# Tuning a minibinder against inositol 2-dehydrogenase

The target is an inositol 2-dehydrogenase from Burkholderiaceae, and the binder is a helical miniprotein of 92 residues.

Target sequence: MRNELRVAVVGAGLMGSDHVERLANRIAGASVVAVVDVDAERAQRVASKAPGAIAATELGSLLTGDRIDAVVIATPGFLHEKTLLQAIEQGKPILCEKPLTPDAASSWRIIEEEQKIGRKLIQVGFMRRFDREYRQLRRLIESREMGDTLMLHFSHRNAVSPSSFTSQMLINDSVVHEFDGVRYLTGEEITTVQVRLGRPTRHAHHGQHDPQQVLMETESGILVDVEIFVNAQFGYQVAAQAVFEDGIVDIGNDIGPYIRSSGRWGGAVPPSFVERFNDAFNLELQTWVDAAREGTVNGPSAWDGYATAACCEAGVAAQKTGQKVKVALNEKPALYSDEKVATAA

Starting binder: GFTAEELEFYIKQYLFQLFEVMMFHQEMGGEISDDVRQELKDIIKLLKKLFPDADEELYQKIMDKIENMKTFDVESFDELMDLVDEFFDSVR

The two are predicted to dock like this:
């Protein structure tokens, strides 16, 4: 009989608290035994939400004892590398919220250290891969029942953005999800990125280019476009259309009751990503716990974190120059070779 | 080690992620909840820990702004971020 996975949650902000609540109350096979935050009061408040959990201000002393089996990292991204290295050194399974690290170079250092361990330890928090409709679309693409995939069209819309949300952040903090989504859906690497800056909405902040169009090409020549629009006003929308030789598939448009009245047809628009992706967060955590108990990773890996960071760097360069930019990836290590990229057939 | 400029960049990314999460806990344009107010305070306490020699008057000005914030919306968050920008200007 397997013991429950004893989890330390590092980072006691809103995301870390959400993970503690899910792990304690909704996920089978795990218990939260520690909550770690540099702010002792915040760690204690969040730890109190999980029976028997202790609060701590440092992870290191917890890792060297026989207290924890696995680590969730929900701190700001710039703090990830240190915490990742601590957990990797002790061979602990990790769920690390995106981004893996803030840039491709630091993500590559994580890959190098994971390779020294000789097995995958890290699942990255790309929760869209656990969305029901994303999973259904991936199965349709893989089946080839409608022929080859030719194009993907994405809409990514937030109602409002703060004035501090820069043009670069539309790439790094919003389109990052489509970079990972394309790689997940197609099983292919993205080879080029281009960004077009058009007429700004009157709701754009000073110096912010909103909306933007992000264009991608995959290894087999699938064409991708993303409308990223962070001041859309009407709500939150993440939708996609896949174009096949023999069909079209739409996802992300229908997430509530369909209303017909006064000669109109429509549905509700969610206010945020939380309503849109609530079930995906639960499946992400359950998948991680199940795999960690078996000593494996069955979700987005450190390679996926690295590849997505490389896409973001290409996207930022493309935004700055207006040119098509090649995504620069190091050679994929053998450790991650079982993570298939769909072949051109 | 990160430079002050690198920390500023990364902390602002973190604050945007929290802004999205805070919208889940708070209806746009409504009264700021105790939970949202506490999260804002916690972030500013973190800044104080990362920059212990920062201007105490500016730190207190930011904390007072959070304590007196009545509504949570884009405008009120932007006003807070203006003070955060001033904080980072002071530690560079």
């Amino acid at each position: 009989m397997r013991n429950e996975l004893r989890v330390a949650v590092v980072g006691a902000g809103l995301m870390g608290s959400d993970h503690v609540e899910r792990l304690a109350n909704r996920i089978a096979g795990a218990s939260v035994v520690a909550v770690v935050d540099v702010d002792a009061e915040r760690a204690q408040r969040v730890a109190s939400k999980a029976p028997g959990a202790i609060a701590a201000t440092e992870l290191g002393s917890l890792l060297t004892g026989d207290r924890i089996d696995a680590v969730v990292i929900a701190t700001p991204g710039f703090l990830h590398e240190k915490t990742l290295l601590q957990a990797i050194e002790q061979g602990k399974p990790i769920l690390c919220e995106k981004p893996l690290t803030p840039d491709a170079a630091s993500s590559w250092r994580i890959i190098e250290e994971e390779q020294k361990i000789g097995r995958k330890l890290i699942q990255v928090g790309f929760m869209r891969r656990f969305d029901r409709e994303y999973r259904q679309l991936r199965r349709l693409i893989e089946s080839r029942e409608m022929g080859d995939t030719l194009m993907l069209h994405f809409s990514h819309r937030n109602a409002v953005s703060p004035s501090s949300f820069t043009s670069q952040m539309l790439i790094n903090d919003s389109v990052v999800h489509e970079f990972d989504g394309v790689r997940y859906l197609t099983g292919e690497e993205i080879t080029t990125v281009q960004v077009r800056l058009g007429r700004p909405t009157r709701h754009a902040h000073h110096g912010q280019h909103d909306p933007q169009q992000v264009l991608m090409e995959t290894e087999s020549g699938i064409l991708v476009d993303v409308e990223i629009f962070v001041n859309a006003q009407f709500g939150y929308q993440v939708a996609a259309q896949a174009v096949f030789e023999d069909g079209i598939v739409d996802i992300g448009n229908d997430i509530g009751p369909y209303i017909r009245s006064s000669g109109r047809w429509g549905g509700a628009v969610p206010p945020s990503f939380v309503e849109r992706f609530n079930d995906a967060f639960n499946l992400e955590l359950q998948t991680w716990v199940d795999a960690a108990r078996e000593g494996t990773v069955n979700g987005p890996s450190a390679w996926d974190g690295y590849a997505t960071a490389a896409c973001c760097e290409a996207g930022v360069a493309a935004q700055k120059t207006g040119q098509k930019v090649k995504v620069a990836l190091n050679e994929k290590p053998a450790l991650y070779s079982d993570e298939k990229v769909a072949t051109a057939a | 080690g990160f430079t002050a400029e690198e920390l500023e960049f990364y902390i602002k990314q973190y604050l945007f992620q929290l802004f999205e999460v805070m919208m889940f806990h708070q209806e746009m344009g409504g009264e700021i909840s105790d939970d949202v107010r506490q999260e804002l305070k916690d972030i500013i306490k973190l800044l104080k820990k990362l920059f212990p020699d920062a201007d105490e008057e500016l730190y207190q000005k930011i904390m007072d702004k959070i304590e007196n914030m009545k509504t949570f919306d884009v405008e009120s968050f932007d006003e807070l971020m203006d003070l955060v920008d001033e904080f980072f200007d002071s530690v560079r």

The site includes the target's L14 and F78, a charged patch around D39, R42 and R45, a loop from V160 to F165, and a helical stretch from F273 to E275. All structures here come from models, and their binding effects are computed, not measured. Each trial makes one mutation in the working design, the best binder so far.

## Helix 1 and its nonpolar contacts

Where does L18F belong: stronger binder, weaker binder, or no change?

Result: A weaker binder, by prediction. The binder's L18 rests against the target's L14, but with phenylalanine there the model cannot place the binder confidently. The rigid ring may be too bulky for this spot.

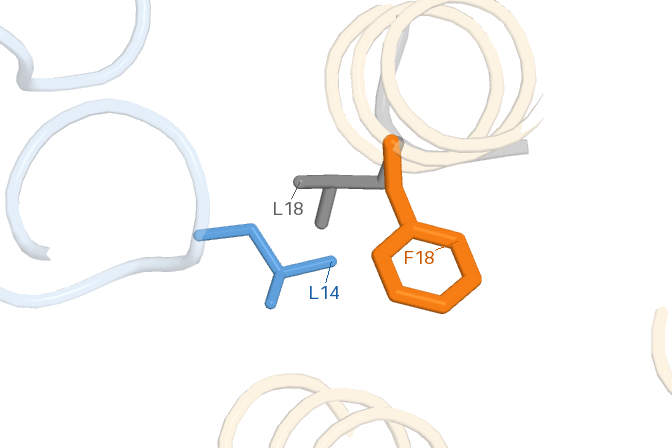
L18F beside the target's L14, with the old side chain in gray, the new one in orange and target residues in blue. These views use one predicted model apiece and draw its polar contacts as dashes; the description keeps to bonds found in a majority of the models.

Is Y10K a gain, a loss, or neutral for binding?

Result: A predicted loss. The binder's Y10 lies against the target's F78 and P102, while the lysine variant has no reliable pose. A flexible, charged chain is probably a poor substitute for a flat ring on these nonpolar surfaces.

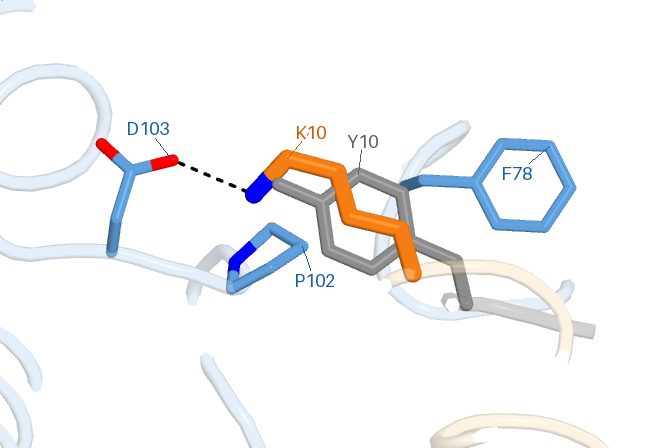
Y10K with the target's F78, P102 and D103.

## Helix 2 and the charged patch

If the D42I variant were built, would it beat the working design?

Result: Most likely yes, by a large predicted margin. The binder's D42 forms a salt bridge with the target's R45 and touches its R42, but also sits near the like charge of its D39. Isoleucine gives up the bridge and packs against the target's D39 and R42. Removing the repulsion while adding nonpolar surface plausibly outweighs that cost.

Nearby, the binder's Q38 gains a hydrogen bond to the target's R45, while the binder's K49 loses one to the target's backbone. D42I joins the working design.

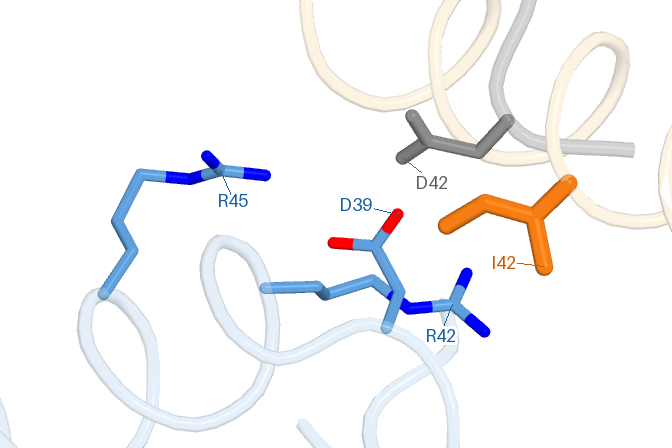
D42I among the target's D39, R42 and R45.

A quick check on K45Y: gain, loss, or wash?

Result: A computed loss. The binder's K45 only grazes the target's D39, whereas tyrosine packs against the target's V38. However, the binder's L7 loses the target's F78, and its F24 loses the target's E275. The new contact may come at the price of a poorer fit elsewhere.

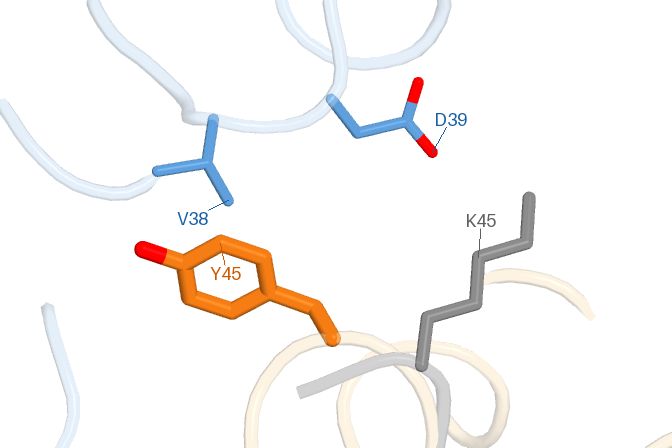
K45Y near the target's V38 and D39.

## Contacts around the target's P162 and P76

Would ordering D78E get me a better binder?

Result: No, it is predicted to be far worse. On helix 4, the binder's D78 packs against the target's P162 and S163, and hydrogen bonds to both the side chain and backbone of S163. Glutamate keeps all of this, so local contacts don't explain the drop. The binder's L7 does lose the target's F78, hinting that the longer chain shifts the binder.

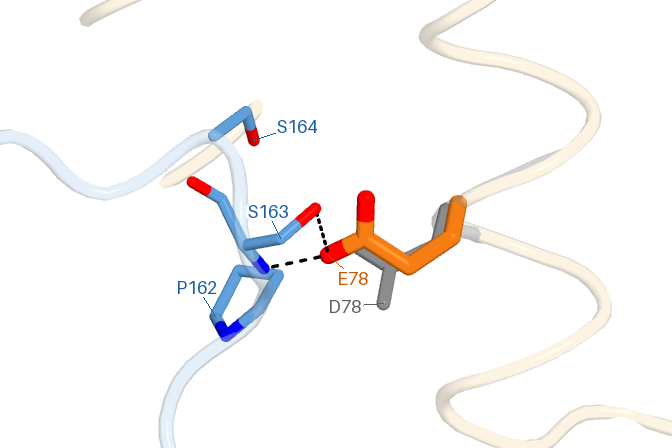
D78E against the target's P162, S163 and S164.

Does Y14K make a stronger binder, a weaker one, or no difference?

Result: A much weaker one, in the model. The binder's Y14, on helix 1, packs against the target's P76, and lysine leaves the pose uncertain. Aromatic rings stack well on proline, an interaction lysine cannot reproduce.

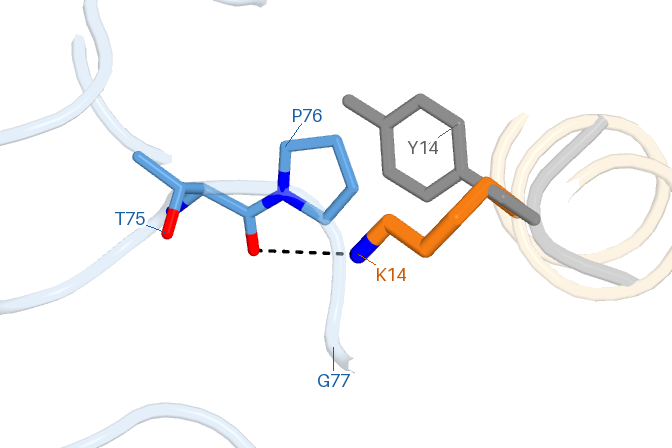
Y14K beside the target's T75, P76 and G77.

How should we label Y14L: gain, loss, or neutral?

Result: A large predicted loss. Leucine also yields no dependable pose in place of the tyrosine contact with the target's P76. Since it is uncharged, lysine's charge is unlikely to be the whole story. This position seems to need tyrosine's size or flat face.

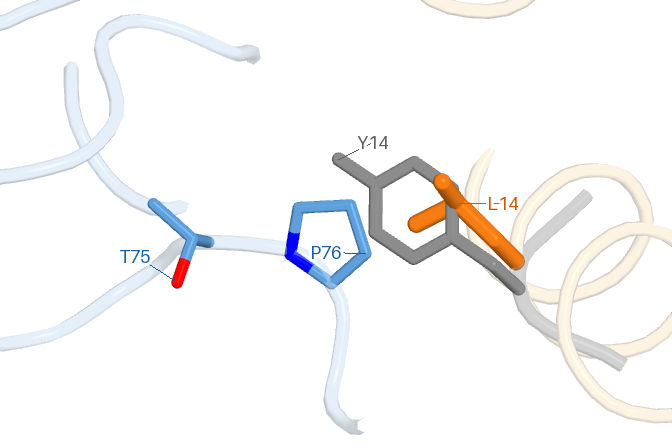
Y14L beside the target's T75 and P76.

Would a D78A variant outperform the working design?

Result: Probably not; it is expected to fall far short. Alanine loses both kinds of hydrogen bond to the target's S163 and only brushes that residue, with no packing on P162. Lost bonds may contribute, though glutamate keeps them and also fares badly.

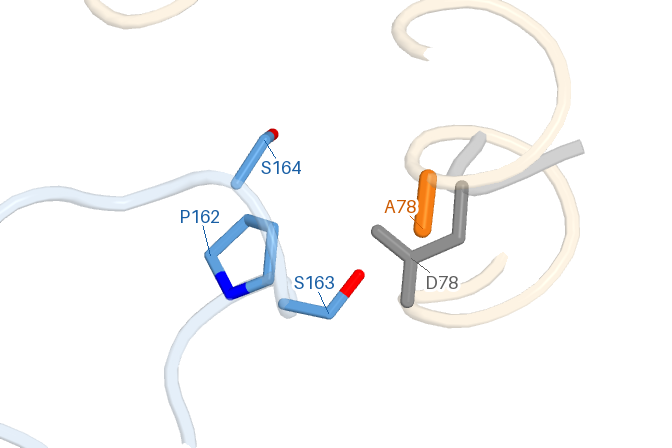
D78A facing the target's P162, S163 and S164.

Is V74W a gain, a loss, or a wash?

Result: A large computed loss. Tryptophan touches the target's V160 just as the binder's V74 does on helix 4, adding no new partner. Meanwhile the binder's L7, E20 and H25 lose the target's F78, F273 and L14, respectively. The big ring may push helix 1 out of place.

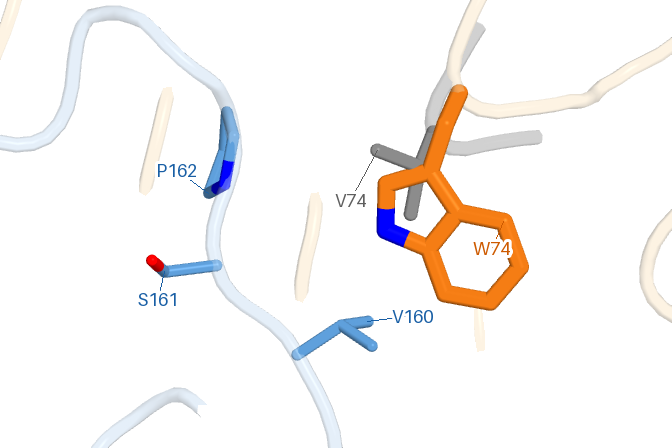
V74W with the target's V160, S161 and P162.

Would ordering V74L give me a better binder?

Result: Yes, the prediction is a better binder. Leucine keeps valine's contact with the target's V160 and also reaches P162, although the binder's L46 loses the target's F78. One extra carbon seems to extend the nonpolar packing without tryptophan's bulk. V74L joins D42I in the working design.

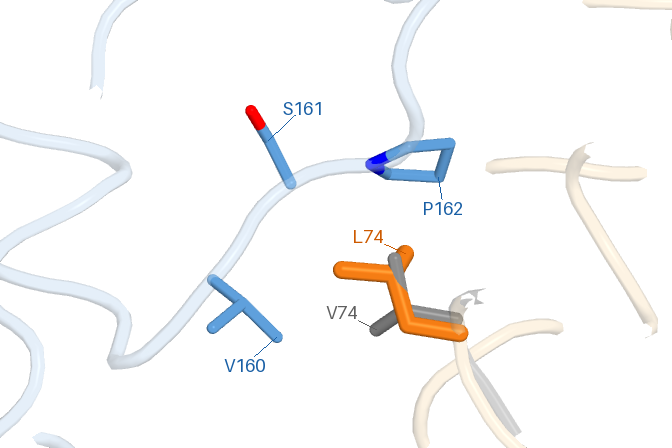
V74L with the target's V160, S161 and P162.

Which bin takes D78T: stronger, weaker, or unchanged?

Result: Much weaker, by prediction. Threonine has a hydroxyl but keeps none of aspartate's hydrogen bonds, and it scarcely reaches the target's P162 and S163. Several helix 1 contacts also change. Taken with glutamate and alanine, this suggests that the loop needs both aspartate's bonding and its exact length.

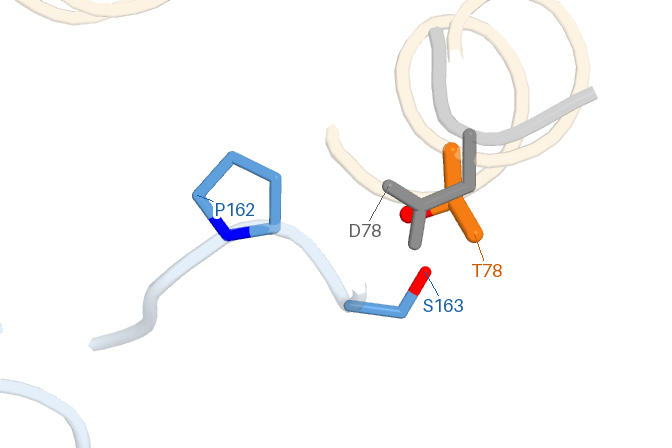
D78T facing the target's P162 and S163.

Does D82E count as a gain, a loss, or neutral?

Result: A modelled loss. Neither residue makes lasting contact with the target from this helix 4 position. The binder's E20 loses the target's S272 and its Q38 loses the target's R42, but the contacts don't reveal why.

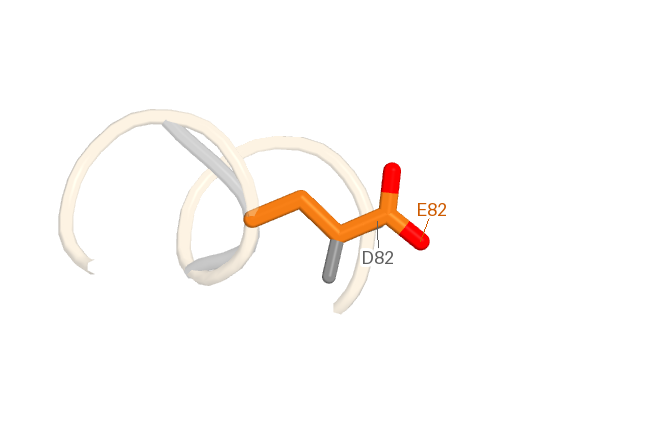
D82E, with no target residue close enough to be drawn.

## Around the target's L14 and F273

If built, would E39D bind better than the working design?

Result: Probably not; it is predicted to fall short. On helix 2, the binder's E39 packs against the target's G13 and L14, hydrogen bonds to the L14 backbone, and forms a salt bridge with the target's R42. Aspartate keeps everything except the L14 packing, and the binder's H25 loses that residue too. Glutamate's extra methylene appears to matter even when the polar links survive.

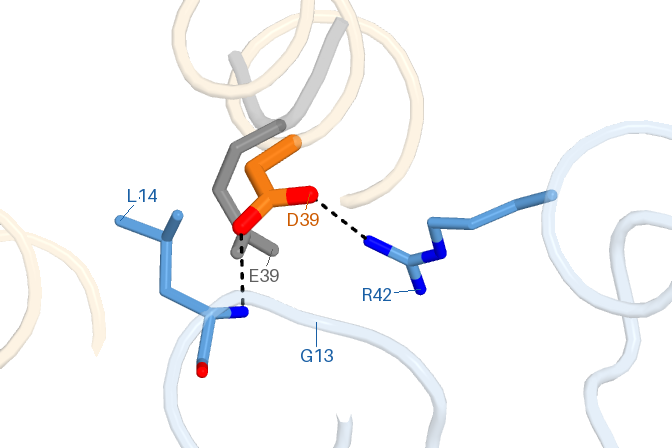
E39D with the target's G13, L14 and R42.

And F24I: gain, loss, or wash?

Result: A predicted loss. On helix 1, the binder's F24 covers the target's V274 and E275, whereas isoleucine touches F273 instead. The binder's V21 loses the target's F273, and its E20 loses a hydrogen bond to the target's N158. The shorter, branched chain probably unsettles its neighbours.

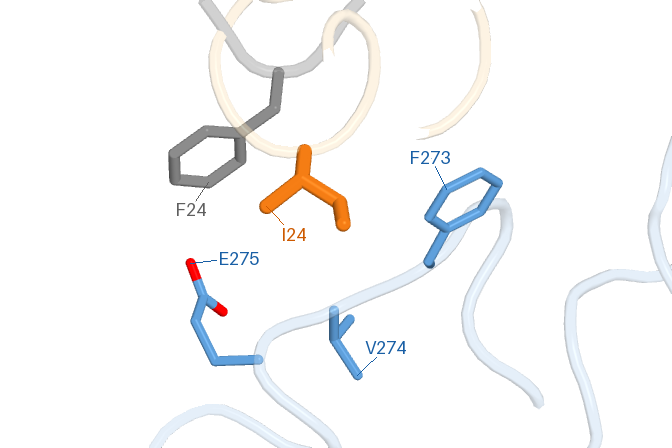
F24I beside the target's F273, V274 and E275.

## What this target wants

The best design carries D42I and V74L. It has a confidently modelled interface and is predicted to bind far better than the starting binder.

Final binder: GFTAEELEFYIKQYLFQLFEVMMFHQEMGGEISDDVRQELKIIIKLLKKLFPDADEELYQKIMDKIENMKTFDLESFDELMDLVDEFFDSVR

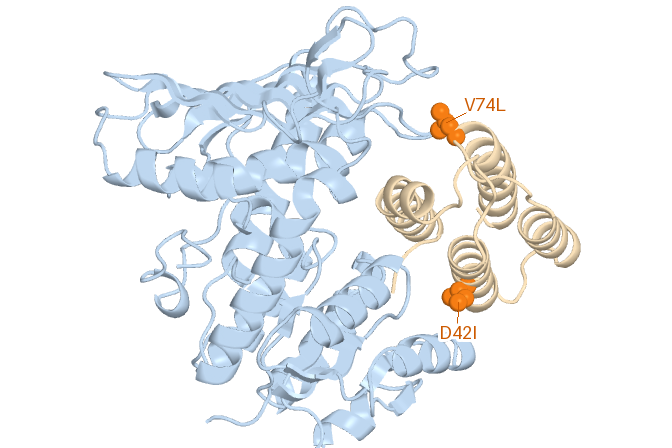
The whole final complex, with the target in pale blue, the binder in pale orange and the side chains that differ from the start as orange spheres.

On binder helix 1, the predictions favor aromatic rings: Y10 against the target's F78 and P102, Y14 against its P76, and F24 against its V274 and E275. Position 18 does better with leucine than phenylalanine.

On helix 2, they favor nonpolar isoleucine at binder position 42, beside the target's acidic D39. At binder position 39, they favor glutamate, long enough to both pack on the target's L14 and pair with its R42. On helix 4, they favor mid-sized leucine at position 74, spanning the target's V160 and P162, and aspartate at position 78, bonded to the target's S163.

The predictions argue against an acid at binder position 42, large rings at 18, 45 or 74, and giving up the rings at 10, 14 or 24. They also discourage swapping aspartate and glutamate at 39, 78 or 82, where a single methylene lowers predicted binding despite an unchanged charge.